The target is the bacterial non-hydrolyzing UDP-N-acetylglucosamine 2-epimerase, possibly a single domain of it: MKSGQTLSEITSKSITQLEQVIQLEKPDMVLVHGDTMTTFAGGLAAFYNQVPIGHVEAGLRSYDKYSPFPEEVNRQLVGVLADLHLHLLKMLHRIC
The starting binder is a nanobody, numbered sequentially along the chain: QVQLQESGGGLVQAGGSLRLSCAASGSMLFAWAQGWYRQAPGKQRELVAAIFWSMIIAYANSVKGRFTISRDNAANTVYLQMNSLKPEDTAVYYCNVYFMAFVAMVWMYWGQGTQVTVSS

Modelled complex:
């Protein structure tokens, strides 16, 4: 990511770029890892295209939406979007 | 895009064997892993076996020693040899393929499924 980008700029670019991949590849499921802006963007792009979403490694809850920022809110948002929590896929991710 | 077609399912008596095949059509560029999953009525889909392009193989504990996963790269086909079948192995078996390129996003495709029924 470029230095100096706003969270809004990162998010909007990620959503459109990841949507293009989803529309070209037409997957049966998208898997997203973690609690970054790219994680949320991938989940949202998959949701907009009605592609099922698996979420790996959701992170710990802090119960404070500003701490860690913006990861706590990203965790909540991706959690709403995700259809499956896949233990084996977490292991597959680590092998890579 | 990739399409997967399973074959080789059927009815078999306990103690018997079946060999499932999963033929892939389309580009396998950036393919990362292939797996076999199964789903019995009213249950969640569960992993049976996986084979990675890194040559790592994984099995569910319930099938270790009885099932063997292998891949024929020339035929773009992955196999599941199922021996010593038990009634609890009865399920629809699905293959899948995982792709991963330069980003943290992984994507996958499922086959249509093939029924395996093991009678006592």
């Amino acid at each position: 990511m470029k230095s100096g980008q706003t969270l809004s700029e990162i998010t909007s670019k990620s959503i459109t770029q990841l949507e293009q991949v989803i529309q070209l590849e037409k997957p049966d499921m998208v898997l997203v890892h973690g609690d970054t802006m790219t994680t949320f963007a991938g989940g949202l792009a998959a949701f907009y295209n009605q592609v099922p979403i698996g979420h790996v490694e959701a992170g710990l809850r802090s119960y404070d939406k500003y701490s860690p920022f913006p990861e706590e809110v990203n965790r909540q948002l991706v959690g709403v979007l995700a259809d499956l929590h896949l233990h084996l896929l977490k292991m597959l991710h680590r092998i890579c | 895009q990739v399409q997967l077609q399973e074959s080789g399912g059927g009815l078999v008596q306990a103690g018997g064997s079946l060999r499932l095949s999963c033929a892939a059509s389309g580009s396998m560029l950036f393919a990362w892993a292939q797996g076999w999953y199964r789903q019995a009525p009213g249950k969640q889909r569960e992993l049976v076996a996986a084979i990675f392009w890194s040559m790592i193989i994984a099995y569910a504990n319930s099938v270790k020693g009885r099932f063997t996963i292998s891949r024929d790269n020339a035929a773009n086909t992955v196999y599941l040899q199922m021996n010593s079948l038990k009634p609890e192995d009865t399920a629809v078996y699905y293959c899948n393929v995982y792709f991963m390129a330069f980003v943290a996003m992984v994507w996958m495709y499922w086959g249509q499924g093939t029924q395996v029924t093991v009678s006592s």
Both the structures and the binding outcomes described here were computed; nothing was measured in the laboratory.

The first round tested Y98→I in CDR3. In the parent sequence, meaning the best design so far, Y98 packed against the target's L31, on a strand, and L92, on a helix. The variant was predicted to bind worse, so the parent sequence stayed as it was. The model did not place I98 reliably, so its contacts cannot explain the drop; losing the broad aromatic ring is one plausible cause.

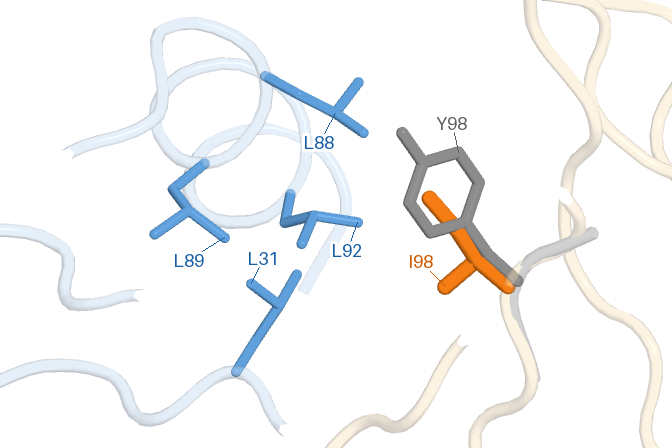
Close-up of Y98→I, with the old side chain in gray, the new one in orange and the target's L31, L88, L89 and L92 in blue. Here and below, any dashes link polar atoms that lie close in one sampled model; the text follows the consensus of the predictions, so the two can differ.

Next came F52→R in CDR2 together with Y109→D in CDR3. F52 had packed on the target's I95, while Y109 had packed on E25 and P27 and hydrogen-bonded through its side chain to the backbone of E25. Predicted binding was reduced, and neither substitution was kept. Again the modelled placement was unreliable. A negative D109 close to the target's negative E25 may have been unfavorable, but the two changes cannot be separated.

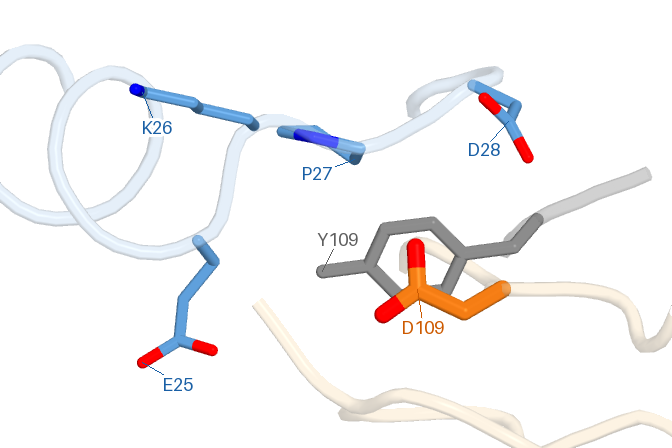
Close-up of Y109→D beside the target's E25, K26, P27 and D28.

The following round combined two CDR3 substitutions, V106→P and Y109→K. V106 had packed on the target's L31 and shared a backbone-to-backbone hydrogen bond with it; Y109 still had its contacts with E25 and P27. This pair ranked lower than the parent sequence, which was retained. No dependable contacts were modelled for either new residue. Proline has no backbone N–H to offer a hydrogen bond, which may have hurt at a position that relied on one.

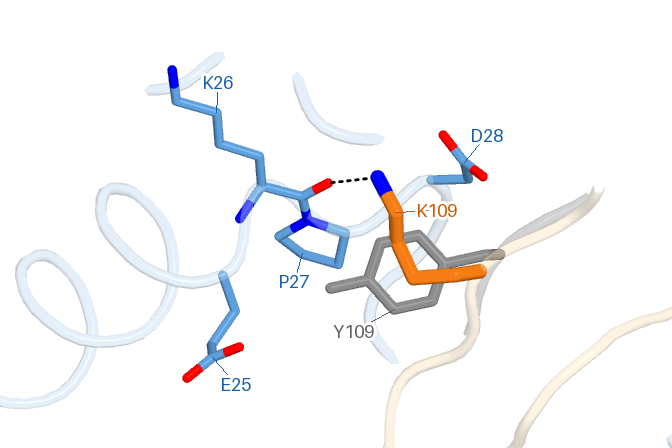
Close-up of Y109→K beside the target's E25, K26, P27 and D28.

W107→F was then tried alone. W107, in CDR3, had packed on the target's E25, at a helix end, and on P27 in the adjoining loop. The result was a large predicted gain, and F107 became part of the parent sequence. It kept both contacts and added V21, I22 and V30, a nonpolar group. The likely reason is size: the smaller aromatic ring seems to fit among these residues where the bulkier tryptophan did not.

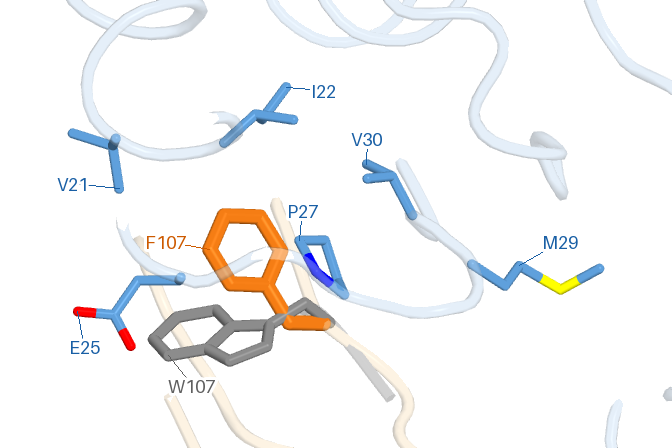
Close-up of W107→F with the target's V21, I22, E25, P27, M29 and V30.

Another round joined M28→S in CDR1 to A104→E in CDR3. M28 had no steady contact with the target, and A104 took part only through backbone hydrogen bonding with the strand residue H33. The double variant was predicted to bind more tightly and was carried forward. S28 remained without contacts, whereas E104 kept the backbone pairing, hydrogen-bonded to the target's T36 and packed on T36 and T38. A longer, polar side chain probably suits these threonines, though the round did not isolate its effect.

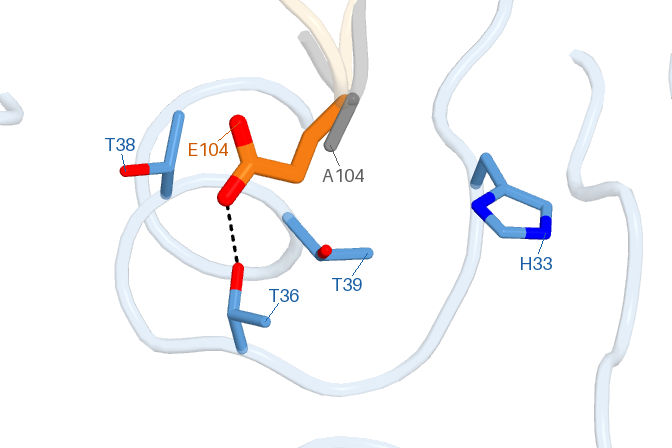
Close-up of A104→E with the target's H33, T36, T38 and T39.

A33→F in CDR1 and Y109→H in CDR3 were tested together. A33 made no steady contact; Y109 now packed on the target's E25, K26 and P27 while still hydrogen-bonding to the backbone of E25. Predicted binding fell, and the parent sequence was unchanged. F33 found no steady contact either. H109 hydrogen-bonded to E25 but packed only on P27, so the smaller, more polar ring may have covered this corner less well.

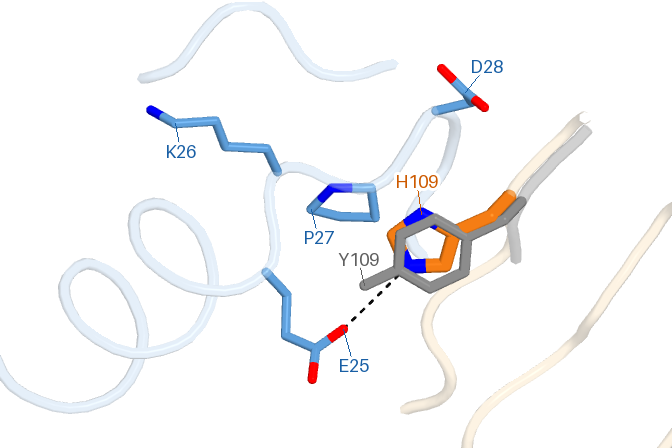
Close-up of Y109→H with the target's E25, K26, P27 and D28.

The next pair was S54→M in CDR2 and M105→W in CDR3. S54 made only marginal contact with the target's I95, but M105 packed on L18, I22, V30 and G42. The outcome was a large predicted loss, and both substitutions were dropped. M54 had no steady contact. W105 kept L18 and G42 and met V32, but lost I22 and V30; its bulk may have been too much for this site.

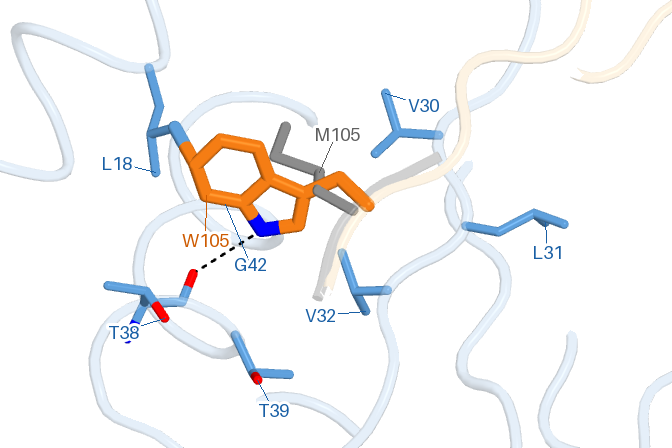
Close-up of M105→W with the target's L18, V30, L31, V32, T38, T39 and G42.

F52→Y in CDR2 was then combined with V106→E in CDR3. F52 had packed on the target's M91 and I95, and V106 on L31, with its backbone hydrogen bond to L31 intact. The variant ranked higher and became the new parent sequence. Y52 packed on L92 instead. E106 kept its L31 contacts and added packing and a hydrogen bond to H33, while the binder's framework residue Y37 gained a hydrogen bond to the backbone of L92. The polar partnership between E106 and H33 is a reasonable explanation, but Y52 may have contributed.

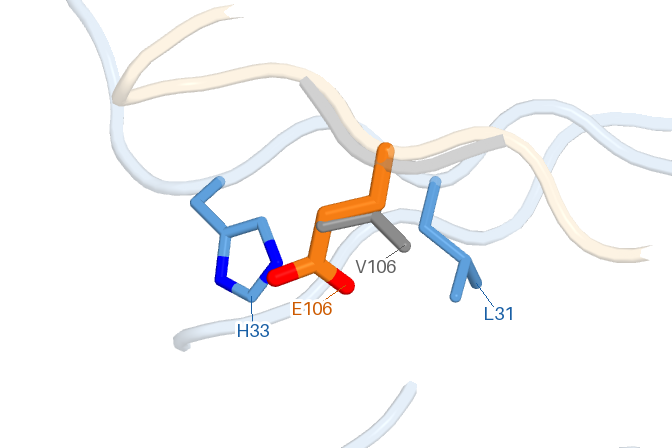
Close-up of V106→E with the target's L31 and H33.

E106→L and M108→G, both in CDR3, came next. E106 had the H33 contacts just described; M108 packed on the target's M29 and shared backbone hydrogen bonds with D28 and M29. Predicted binding was essentially unchanged, and the parent sequence was kept. L106 lost H33 and G108 lost its packing on M29, yet both retained their backbone hydrogen bonds. Those shared bonds may have mattered more than the lost side-chain contacts.

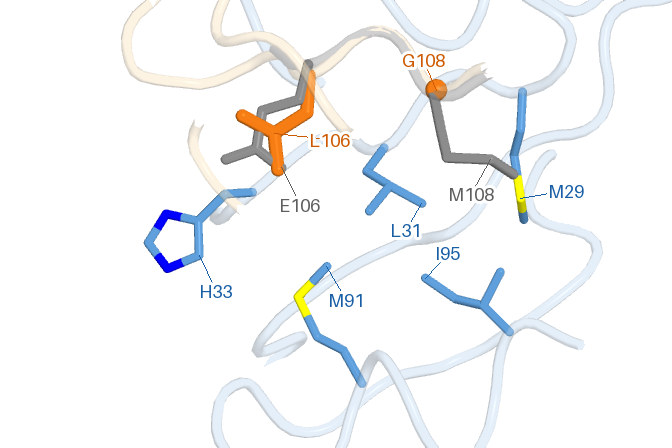
Close-up of E106→L and M108→G with the target's M29, L31, H33, M91 and I95.

Four substitutions followed at once: W32→I in CDR1, I56→R in CDR2, and M105→I and Y109→F in CDR3. W32 had packed on the target's M91, and I56 had no steady contact. M105 packed on L18, I22, V30 and G42, and Y109 on E25, K26 and P27, with its hydrogen bond to E25's backbone. The combination was predicted to bind better, and all four changes were carried forward. I32 had no steady contact and R56 only a marginal one with L89. I105 packed on L18, V32 and T38, while F109 kept all of Y109's packing but not its hydrogen bond. Compact, nonpolar I105 appears compatible with its site, though no single change can claim the gain.

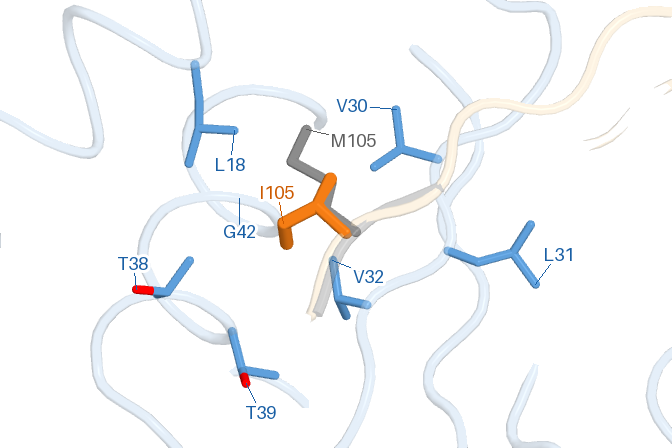
Close-up of M105→I with the target's L18, V30, L31, V32, T38, T39 and G42.

Y98→K and E104→D, both in CDR3, were tried together. Y98 now packed on the target's L31, M91, L92 and I95; E104 hydrogen-bonded to T36 and packed on it. The pair was predicted to bind much more weakly, and the parent sequence stood. K98 made only faint contact with L31 and M91, and D104 no longer touched T36, although its backbone bonds to H33 survived. A charged lysine is a poor match for the nonpolar surface under Y98, and aspartate is shorter than glutamate; either could have contributed.

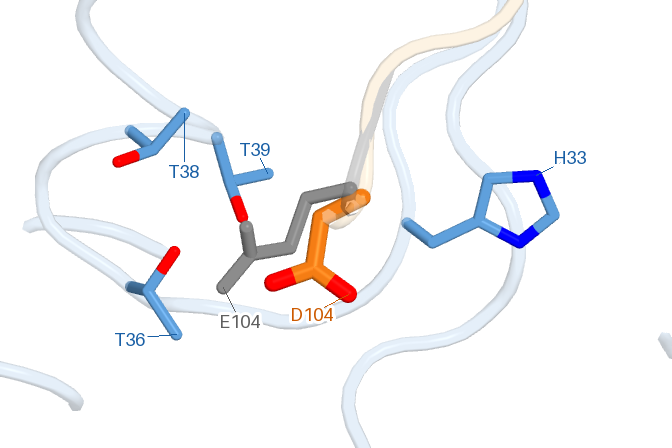
Close-up of E104→D with the target's H33, T36, T38 and T39.

The next variant carried L29→H in CDR1 with Y98→M, E104→S and M108→N in CDR3. L29 packed on the target's E25, M108 packed on M29, and Y98 and E104 had the contacts described in the previous round. Predicted binding was greatly reduced, and nothing was kept. H29 still packed on E25, and N108 kept M29 and added I95. M98, however, lost L92 and I95, and S104 lost T36. The flexible, non-aromatic M98 and the short S104 may have been poorer substitutes, but their effects cannot be divided.

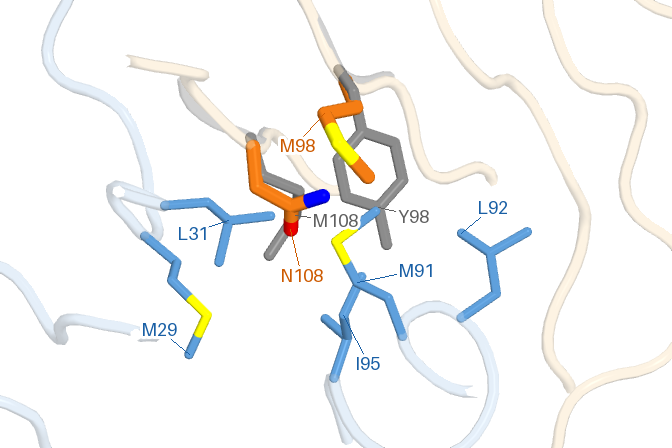
Close-up of Y98→M and M108→N with the target's M29, L31, M91, L92 and I95.

Y98→F and I105→Y formed another CDR3 pair. Y98 packed on the target's L31, M91, L92 and I95, and I105 on L18, V32 and T38. The double variant ranked far lower, leaving the parent sequence in place. The model offered no dependable placement for either residue. Y105 is much larger than isoleucine, which may have been the difficulty; whether F98 alone would be tolerated remains unknown.

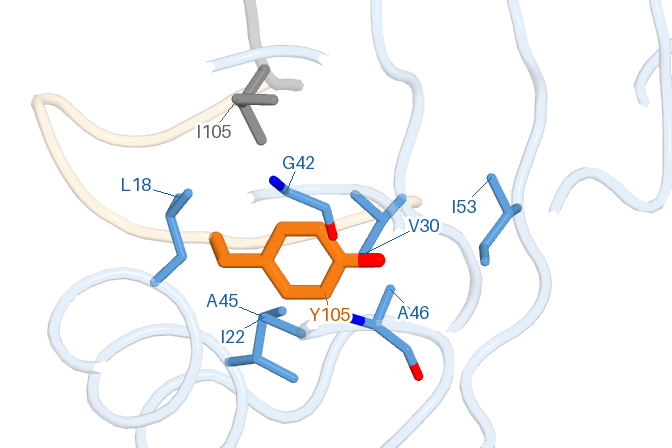
Close-up of I105→Y, laid onto the earlier design's pose, with the target's L18, I22, V30, G42, A45, A46 and I53.

A further CDR3 round combined I105→L, F107→W, M108→R and F109→H. I105 had the contacts just listed, F107 packed on the target's V21, I22, E25, P27 and V30, M108 on M29, and F109 on E25, K26 and P27. It produced a large predicted loss, so the parent sequence was retained. With no reliable modelled contacts, the cause is uncertain. The bulkier W107 is one suspect among four.

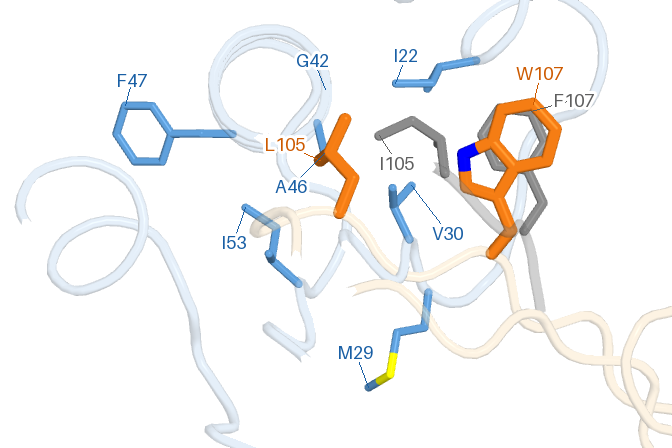
Close-up of I105→L and F107→W, laid onto the earlier design's pose, with the target's I22, M29, V30, G42, A46, F47 and I53.

F102→L was tested alone. In CDR3, F102 packed on the target's helix residues L18 and V21. The variant was predicted to bind about as well as the parent sequence, which was not replaced. L102 made only slight contact with L18 and T38, and I105 lost its packing on L18. Since both side chains are nonpolar, this edge of the interface may not depend on an aromatic ring.

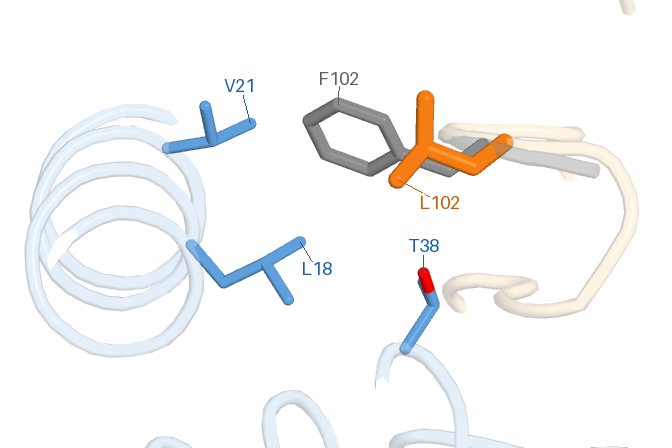
Close-up of F102→L with the target's L18, V21 and T38.

G26→A in CDR1 was combined with F109→L in CDR3. G26 made marginal contact with the target's E25, while F109 packed on E25, K26 and P27. Predicted binding was reduced, and neither change was adopted. A26 had no steady contact, and L109 kept only P27. Leucine lacks phenylalanine's flat ring, which probably explains the narrower coverage, if not necessarily the whole loss.

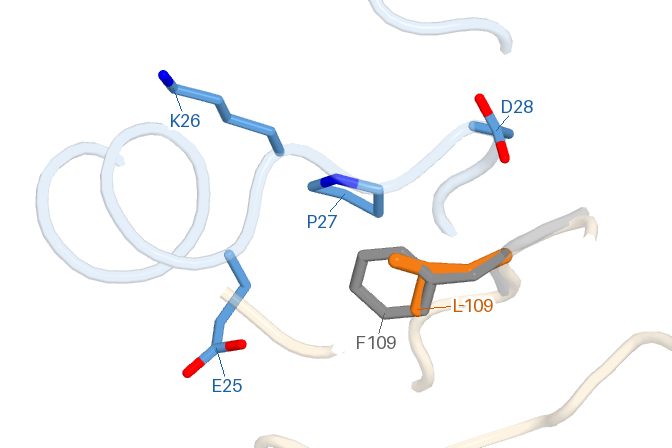
Close-up of F109→L with the target's E25, K26, P27 and D28.

Another four-part variant contained Y52→F in CDR2 and F102→Y, E106→L and M108→V in CDR3. Y52 packed on the target's L92, F102 on L18 and V21, E106 on L31 and H33 with a hydrogen bond to H33, and M108 on M29. The combination was predicted to bind more weakly, and the parent sequence remained. F52 added I95 and V108 added L31, but Y102 lost V21 and L106 lost H33. Losing the polar contact with H33 may have contributed, although E106→L had also appeared in a variant with unchanged predicted binding.

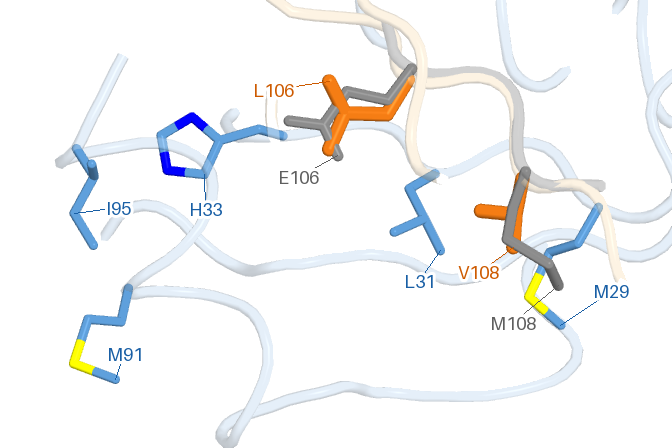
Close-up of E106→L and M108→V with the target's M29, L31, H33, M91 and I95.

E104→Q was examined by itself. E104, in CDR3, hydrogen-bonded to the target's T36, packed on it, and shared backbone hydrogen bonds with H33. Predicted binding was unchanged within the resolution of the ranking, so E104 stayed. Q104 kept the T36 contacts and added packing on H33 and a side-chain hydrogen bond to its backbone. Glutamine is similar in size and also polar, suggesting that the negative charge itself is not essential here.

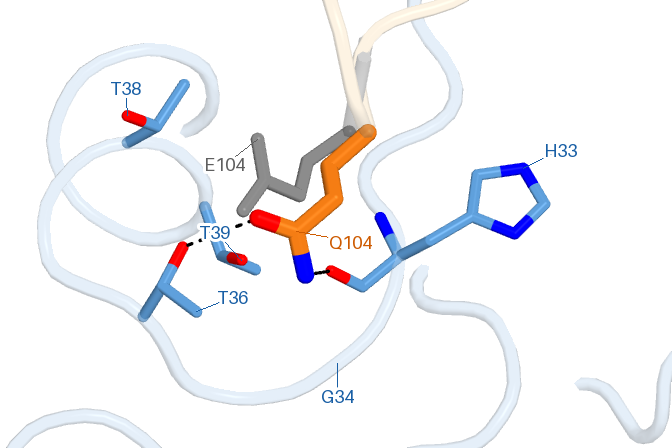
Close-up of E104→Q with the target's H33, G34, T36, T38 and T39.

The best design overall was the parent sequence established by the W32→I, I56→R, M105→I and Y109→F round, with a large predicted gain over the starting nanobody: QVQLQESGGGLVQAGGSLRLSCAASGSSLFAIAQGWYRQAPGKQRELVAAIYWSMRIAYANSVKGRFTISRDNAANTVYLQMNSLKPEDTAVYYCNVYFMAFVEIEFMFWGQGTQVTVSS

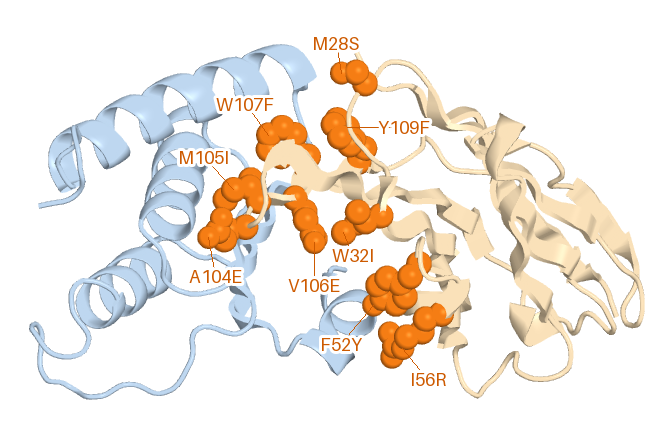
The whole final complex, with the target in pale blue, the binder in pale orange and the side chains that differ from the start as orange spheres.

Taken together, the predictions favor a binder whose CDR3 lies along the target's D28–H33 strand, with backbone hydrogen bonds from positions 104, 106 and 108. Proline at 106 is best avoided, though it was tested only alongside another change. The clearest side-chain lesson is at 107, where phenylalanine suited the pocket around V21, I22 and V30 far better than tryptophan. Position 98 favors tyrosine against L31, M91, L92 and I95: isoleucine alone was worse, and lysine, methionine and phenylalanine appeared only in losing combinations.

At 104, a polar side chain long enough to reach T36 is favored, with glutamate and glutamine about equal; the shorter aspartate and serine came in losing combinations. Position 105 favors compact, nonpolar isoleucine, with tryptophan and tyrosine looking risky. At 109, phenylalanine or tyrosine covers E25, K26 and P27, whereas aspartate, lysine, histidine and leucine all occurred in weaker variants. Glutamate at 106 can engage H33, but its benefit is not isolated. Position 102 accepts phenylalanine or leucine. Above all, the predictions advise against oversized rings at 105 and 107 and against charge at 98, where the target's surface is largely nonpolar.